# An antibody Fv against a Rubrivirga FAS1 domain-containing protein

The site on this FAS1 domain-containing protein from Rubrivirga mixes opposite charges with exposed nonpolar groups. A loop carrying neighbouring arginine and aspartate side chains lies beside strands that present methionine, valine and tyrosine. A binder has to cover the greasy surface without stranding the polar groups around it.

Target sequence: MTQPELSTLVAAVQRADLVSALNGPGPYTVFAPIDPAWTMDLGEIDDDQLADVLTYHVVEGDYRSTELTDGMTLETLNGEELTIQTLQNRDPMMKVDDADIVYADIESSNGRVHLINLVLDPTRGSGAQ

Starting Fv: VH: EVQLQQSGAELVRAGSSVKMSCKASGYTFTDPYMNWVKQRPGQGLEWIGYIDPEDGETKYNEKFKGKTTLTVDKSSSTAYMQLRSLTSEDSAVYFCARAMQPVSPGTMGYWGQGTTLTVSS VL: DIQMTQTTSSLSASLGDRVTISCRASQDILMRLNWYQQKPDGTVKLLIYYAALLHSGVPSRFSGSGSGTDYSLTISNLEQEDIATYFCQQRDDLPFTFGGGTKLEIK

The two are predicted to dock like this:
């Protein structure tokens, strides 16, 4: 990951010891929060909690934005599922869970990155859906 | 290289109609939406609407419904805007503006040079 | 409709200055805001999308910030080519709407 707008994500991946896992053969699709998306205090969560959050942003497979359809679910490395929405009545934009995809289809050697505006919460569905 | 080439300046009489064009090149025409924007001095910029070139589906700013028709010709990679029942209020520069990506219709990443419309009484 | 307000309609600054242009939305637009530059010859370019992200090819002296209803565009180390009018635009809800523009002149 060489995007300067992802410096917080890169630091979080390093802290959670996920660099080797995410540099594997893939392919992986990463929903990558941009730096302004990080509203949480990372000092308040431990490394295991951070790893649970980060692995919720990663899906096995190479998913182009054109392959993401409304209502589609994707199982993450965390084991929980993401939901894709394509909203048509307010803002015709693609979302993953509650996050906007602000820039799509950044290619990497082992997958694809979609930039998002919020850090995804793996616990959002644990009784709140 | 993405290029949007708009048709030339128009001088038309009030009450008539005009159809202006926006010819696209350097990308897959049917993937991103095409927006249209009006600019009058003192009025700033106004979004007119957009069209999905794949299926021709449109959304219009309510201020321009009834005034404006957006269409595309896929075979020539050209978007069109027709304005009808012209008045002096329609005198402006009109831009076509392509979405930056298909997922971001309202982020106008590439703009044509503008077409100046002058409506005479 | 979401109103976008740029209270400063024109602004003068010197070469090398740091300039900040403000934009206010009538409601929280969740950082769904773009900045455009219109040169004196009428050409328009996207500078910033999603409040803070630089569009491809835009010089790094341009930056964007803000959240909620209040946003700004900053130009560091002002250059002659930066003579232009700058517009903010929300893309939170239809119709998409623009601020009134801020014309930047260099002394």
């Amino acid at each position: 990951m060489t995007q300067p707008e992802l410096s917080t994500l890169v630091a979080a991946v390093q802290r959670a010891d996920l660099v080797s896992a995410l540099n594997g053969p893939g392919p992986y699709t990463v929903f990558a929060p941009i730096d302004p998306a990080w509203t949480m205090d990372l000092g308040e969560i431990d490394d295991d909690q951070l790893a649970d959050v980060l692995t919720y942003h990663v899906v096995e497979g190479d998913y182009r934005s054109t392959e993401l359809t409304d209502g589609m679910t994707l199982e993450t490395l965390n084991g929980e599922e993401l939901t894709i929405q394509t909203l048509q009545n307010r803002d015709p934009m693609m979302k993953v869970d509650d996050a906007d995809i602000v820039y799509a289809d950044i290619e990497s050697s082992n997958g694809r990155v979609h930039l998002i505006n919020l850090v995804l919460d793996p616990t959002r569905g644990s009784g709140a859906q | 290289e993405v290029q949007l080439q708009q048709s030339g300046a128009e001088l038309v009489r009030a009450g008539s109609s005009v159809k202006m064009s926006c010819k696209a090149s350097g990308y897959t025409f049917t993937d991103p939406y095409m927006n249209w924007v009006k600019q009058r001095p003192g009025q700033g910029l106004e979004w007119i609407g957009y069209i999905d070139p794949e299926d021709g589906e449109t959304k219009y700013n309510e201020k321009f419904k009834g005034k404006t028709t957006l269409t595309v010709d896929k075979s020539s990679s050209t978007a069109y805007m027709q304005l009808r029942s012209l008045t002096s209020e329609d005198s402006a520069v009109y831009f076509c503006a392509r979405a930056m990506q298909p997922v971001s219709p309202g982020t106008m990443g590439y703009w044509g040079q503008g077409t100046t419309l002058t409506v005479s009484s | 409709d979401i109103q976008m307000t740029q209270t400063t309609s024109s602004l003068s600054a010197s070469l090398g200055d740091r300039v900040t242009i403000s934009c206010r939305a009538s409601q929280d637009i969740l950082m769904r805001l773009n900045w455009y530059q219109q040169k004196p010859d009428g050409t328009v370019k996207l500078l910033i999308y999603y409040a803070a992200l630089l569009h491809s090819g835009v010089p790094s002296r341009f930056s964007g910030s803000g959240s909620g209803t209040d946003y700004s565009l900053t130009i560091s180390n002002l250059e002659q080519e930066d003579i232009a009018t700058y517009f903010c635009q929300q893309r939170d809800d239809l119709p998409f709407t623009f601020g009134g523009g801020t014309k930047l002149e260099i002394k």

All structures and effects on binding here come from computation, not experiment. Numbering is sequential along each chain, and binder residues are marked VH or VL. Each mutant is compared with the template, the best design up to that point.

Mutant 1. VL L53S with VL R91E is predicted to weaken binding severely. In the template, VL L53 rests against target E5 and I34, while VL R91 forms a salt bridge with target D91 and touches M93. The mutant has no reliable modelled pose. Glutamate may repel D91 and serine offers less nonpolar surface, but the effects cannot be separated.

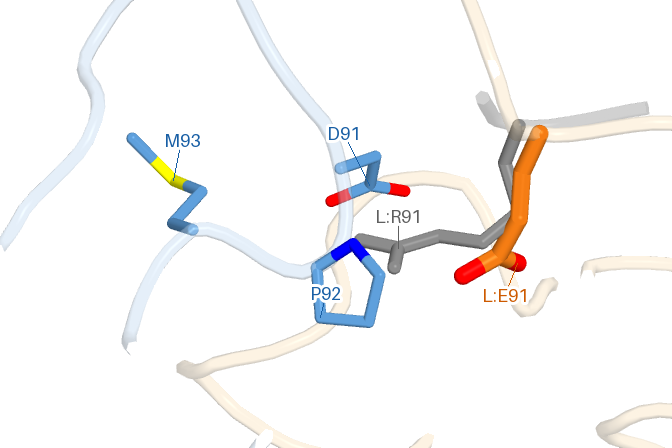
VL R91E near target D91, P92 and M93, with the old side chain gray, the new one orange and target residues blue. Only one of the repeated predictions is pictured each time, with dashes for its possible hydrogen bonds; some don't hold up in repeat predictions, and the text doesn't count them.

Mutant 2. Combining VH Q101G and VL D92L is predicted to be very damaging. VH Q101 lies against target Y103 and A104 and hydrogen bonds to the A104 backbone; VL D92 pairs with target R90. Neither replacement side chain can supply those polar interactions, which may be why no convincing complex emerges.

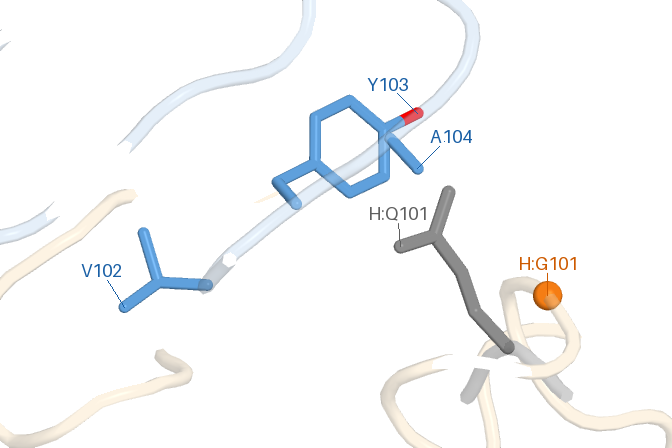
VH Q101G beside target V102, Y103 and A104.

Mutant 3. VL Y50T, in CDR-L2, is predicted to be tolerated. Tyrosine hydrogen bonds to target D100 and N117 and covers V102, whereas threonine keeps only the V102 contact. VH Y33 gains contact with target P92, perhaps compensating. With no net gain, the template keeps tyrosine.

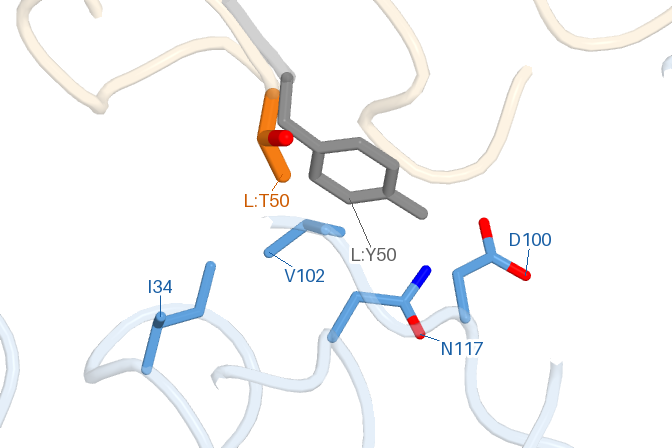
VL Y50T with target I34, D100, V102 and N117.

Mutant 4. The CDR-H3 change VH S104K is predicted to weaken binding. Serine only grazes target I101 and V102, while lysine lies against M93 and V102. The added contact does not explain the loss, though placing a charge among nonpolar groups may be costly.

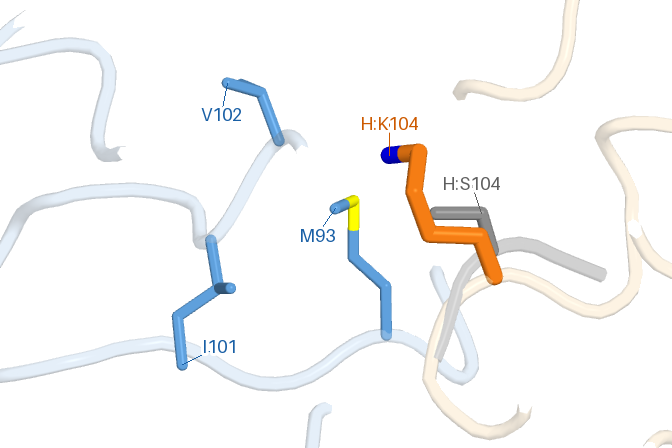
VH S104K near target M93, I101 and V102.

Mutant 5. A large loss of binding is predicted for VL Y49L with VL Y50K. Framework residue VL Y49 normally meets target Y103, and VL Y50 reaches D100, V102 and N117. Without these rings, no dependable pose is found. Since VL position 50 accepts threonine, the likelier causes are the new lysine, the loss of VL Y49, or both.

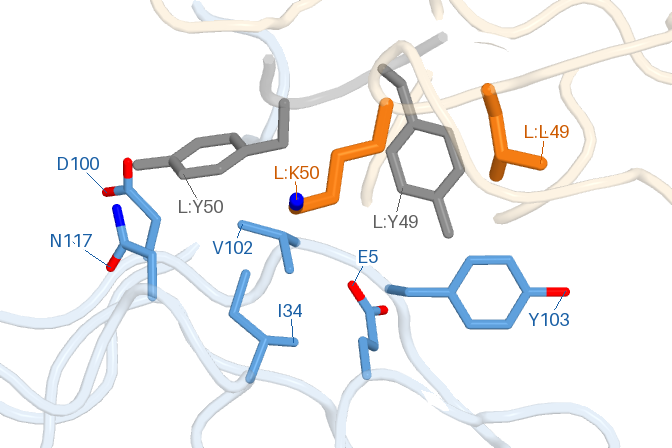
VL Y49L and VL Y50K with target E5, I34, D100, V102, Y103 and N117.

Mutant 6. VH Q101N, in CDR-H3, is predicted to strengthen binding. Asparagine retains the contacts with target Y103 and A104, including the hydrogen bond to the A104 backbone. The shorter amide may seat the Fv more favorably, since the pose shifts: VH K59 now hydrogen bonds to target N89, and VL R32 moves away from the like charge of target K95. VH Y33 gains target M93, while VH Y50 and VH P105 leave target P92. This mutant becomes the template.

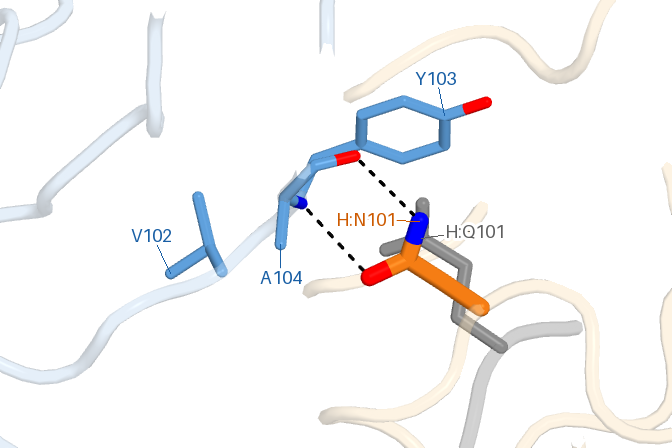
VH Q101N beside target V102, Y103 and A104.

Mutant 7. Together, VH P32F and VH S104L are predicted to be advantageous. VH position 32, in CDR-H1, makes no lasting target contact before or after. At VH 104, serine's glancing approach to target D91 and V102 gives way to leucine nestled against D91, P92 and V102, although contacts with target T66 disappear elsewhere. Better filling is a plausible explanation, but phenylalanine could act indirectly and neither change is isolated. Both enter the template.

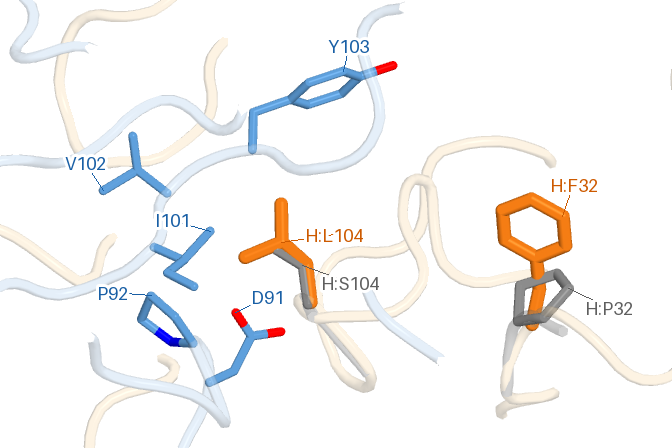
VH S104L and VH P32F, shown with target D91, P92, I101, V102 and Y103.

Mutant 8. VH D31N is predicted to leave binding essentially unchanged. Neither side chain at this CDR-H1 position engages the target consistently, so its charge probably matters little. VL Y50 loses some contact with target D100, and the change is not kept.

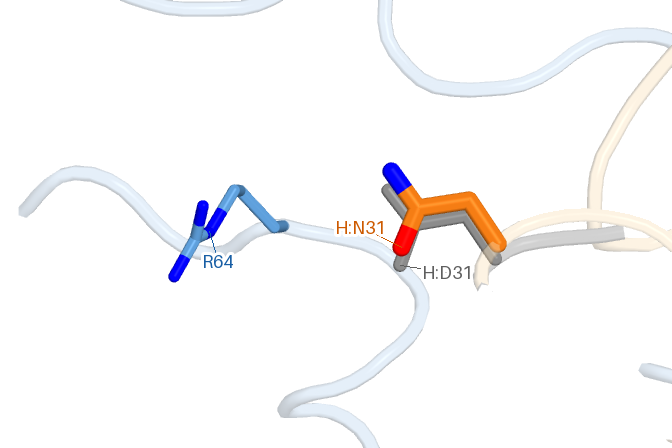
VH D31N with target R64.

Mutant 9. With VH N101V, binding is predicted to weaken sharply. Valine still touches target Y103 and A104 but cannot make the amide's hydrogen bond to the A104 backbone. The pose shifts, and VH V103 loses both its backbone pairing with target M93 and its contact with I101. The amide appears to help hold CDR-H3 in register.

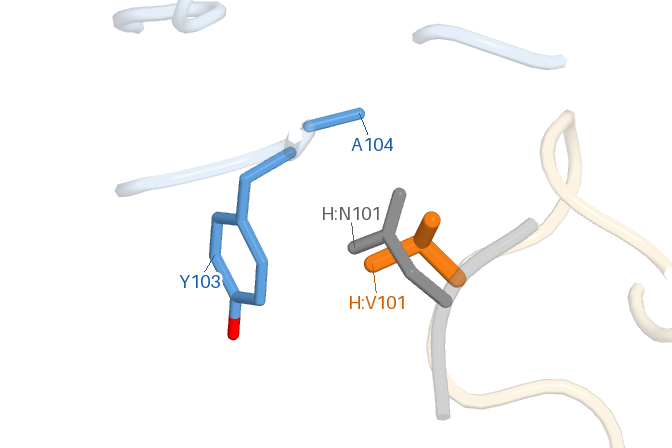
VH N101V beside target Y103 and A104.

Mutant 10. VH K59R plus VL R32K is predicted to be damaging. Arginine at VH 59 preserves the hydrogen bond to target N89. Lysine at VL 32 keeps the contact with target P92 but loses the R90 contact and the salt bridge to D100, and VL L94 loses its backbone pairing with target N89. Lysine's shorter reach may matter, though either change could contribute.

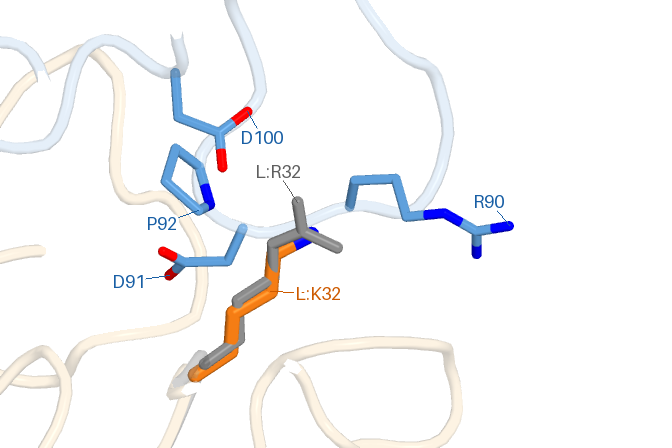
VL R32K with target R90, D91, P92 and D100.

Mutant 11. On its own, VL R32G in CDR-L1 is predicted to weaken binding. Glycine gives up the salt bridge with target D100 and the contacts with R90 and P92, and VL Y50 also loses its hold on P92 and D100. Arginine thus seems worth having despite the like charge of nearby target R90.

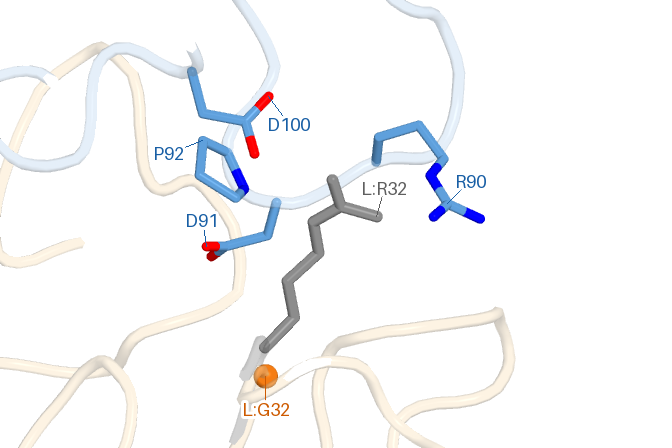
VL R32G near target R90, D91, P92 and D100.

Mutant 12. VH L104N is predicted to be tolerated. Leucine's close fit against target D91, P92 and V102 is exchanged for hydrogen bonds to D91 and the V102 backbone. This mixed surface apparently suits a polar or nonpolar side chain of about this size. Leucine stays in the template.

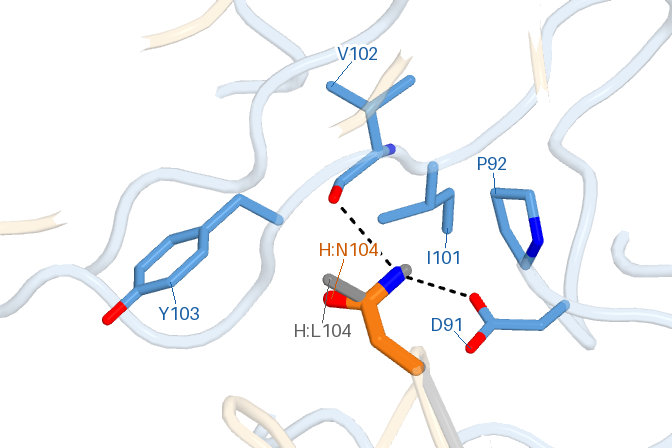
VH L104N among target D91, P92, I101, V102 and Y103.

Mutant 13. VH L104F is predicted to be highly damaging. No credible pose remains to show what replaces leucine's contacts with target D91, P92 and V102. Given the results for lysine and asparagine, the space probably cannot accommodate a long or bulky side chain.

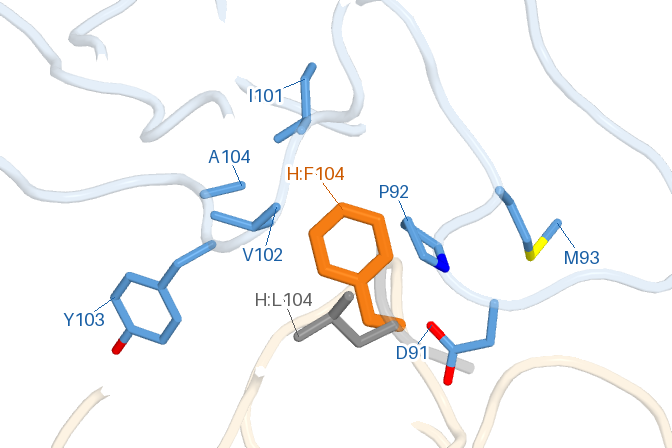
VH L104F with target D91, P92, M93, I101, V102, Y103 and A104.

Mutant 14. Pairing VH P105H with VL R91Y is predicted to weaken binding greatly. In the template, VH P105 sits against target D91 and M93, and VL R91 holds D91 through backbone hydrogen bonding and a salt bridge. Both new residues merely brush D91, and VH K59 loses its bond to target N89. The rings may crowd the target loop, but their individual effects are unresolved.

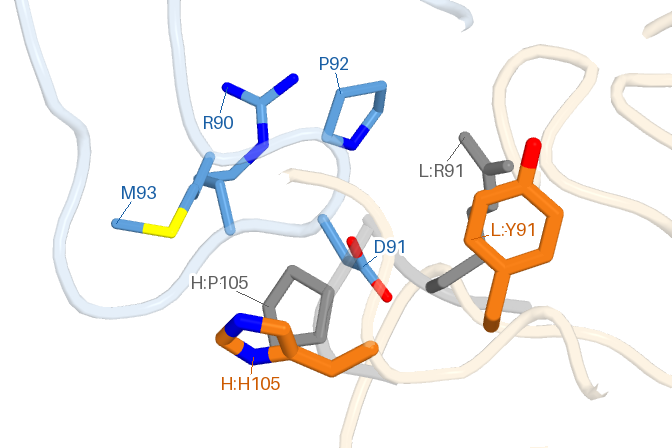
VL R91Y and VH P105H around target R90, D91, P92 and M93.

Mutant 15. Weaker binding is predicted for VH K59H, in CDR-H2. Histidine still hydrogen bonds to target N89, so the cost may be indirect. VL L94 loses its backbone pairing with N89, as it does in the mutant containing VH K59R, and VL R32 ends up near the like charge of target K95.

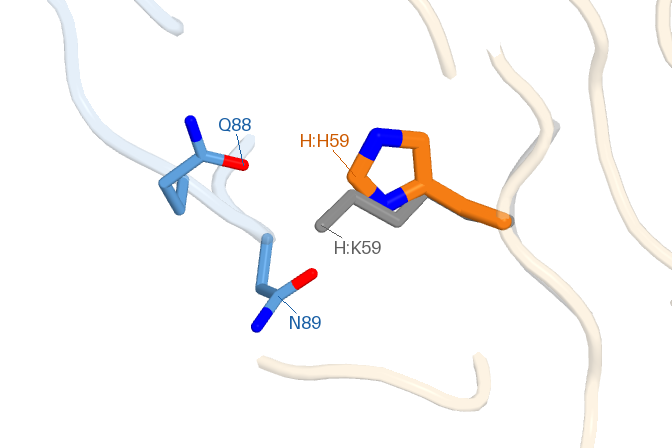
VH K59H beside target Q88 and N89.

Mutant 16. VH P105Y alone is predicted to be severely damaging. The new residue makes a backbone hydrogen bond to target D91 but lacks proline's snug contact with D91 and M93. The bond from VH K59 to target N89 also goes, and a regained salt bridge between VL D92 and target R90 does not make up the difference. Proline's compact shape or its restraint on CDR-H3 probably matters.

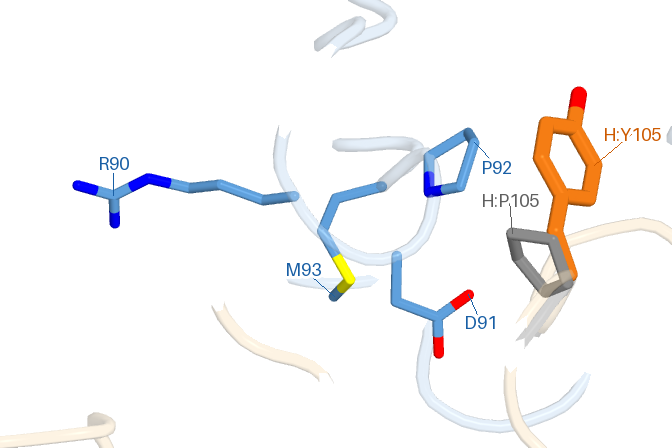
VH P105Y near target R90, D91, P92 and M93.

Mutant 17. The CDR-L3 change VL R91T is predicted to strengthen binding. Threonine gives up the salt bridge with target D91 but stays against that residue and retains the backbone hydrogen bonding. VH K59 gains a hydrogen bond to target Q88 and VL R32 gains contact with target D91, while VH L104 leaves target V102. A compact side chain may let the target loop settle more comfortably, though the contacts do not establish this. The change is kept.

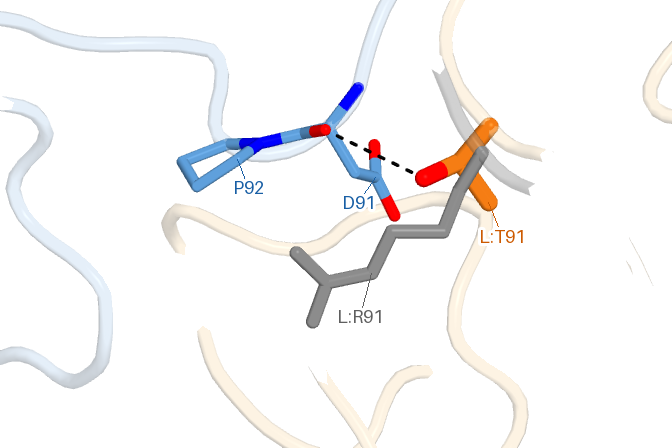
VL R91T beside target D91 and P92.

Mutant 17 is the best design overall. It carries VH P32F, VH Q101N, VH S104L and VL R91T, has a confidently modelled interface, and is predicted to bind far more strongly than the starting Fv.

Final Fv: VH: EVQLQQSGAELVRAGSSVKMSCKASGYTFTDFYMNWVKQRPGQGLEWIGYIDPEDGETKYNEKFKGKTTLTVDKSSSTAYMQLRSLTSEDSAVYFCARAMNPVLPGTMGYWGQGTTLTVSS VL: DIQMTQTTSSLSASLGDRVTISCRASQDILMRLNWYQQKPDGTVKLLIYYAALLHSGVPSRFSGSGSGTDYSLTISNLEQEDIATYFCQQTDDLPFTFGGGTKLEIK

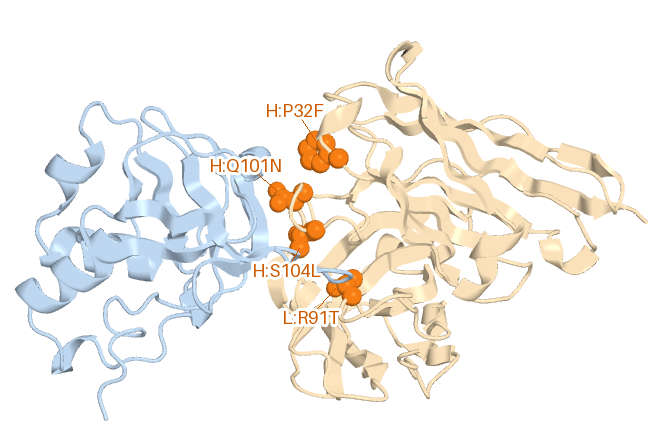
The final complex, with the target pale blue, the binder pale orange and side chains that differ from the start as orange spheres.

The predictions favor a binder that surrounds the target's Q88–M93 loop with compact residues and hydrogen bonds. Target D91 is central, engaged by VL T91 and VH L104, P105, G106 and T107, and it does not need a salt bridge from VL 91. The preferred choices are threonine at VL 91, proline at VH 105, and leucine or asparagine at VH 104. Along the target strands, the predictions favor a short amide at VH 101 bonding to the A104 backbone, while VH V103 pairs with the M93 backbone and covers nearby nonpolar groups.

At the edges, they favor lysine at VH 59 for target Q88 and N89, and arginine at VL 32 for target D100. VL D92 pairs with target R90, although its own contribution is untested, and VL 50 accepts threonine for tyrosine in the starting design. The changes to avoid are aromatic rings at VH 104 or 105, lysine at VH 104, histidine at VH 59, and loss of the VH 101 amide or the VL 32 arginine.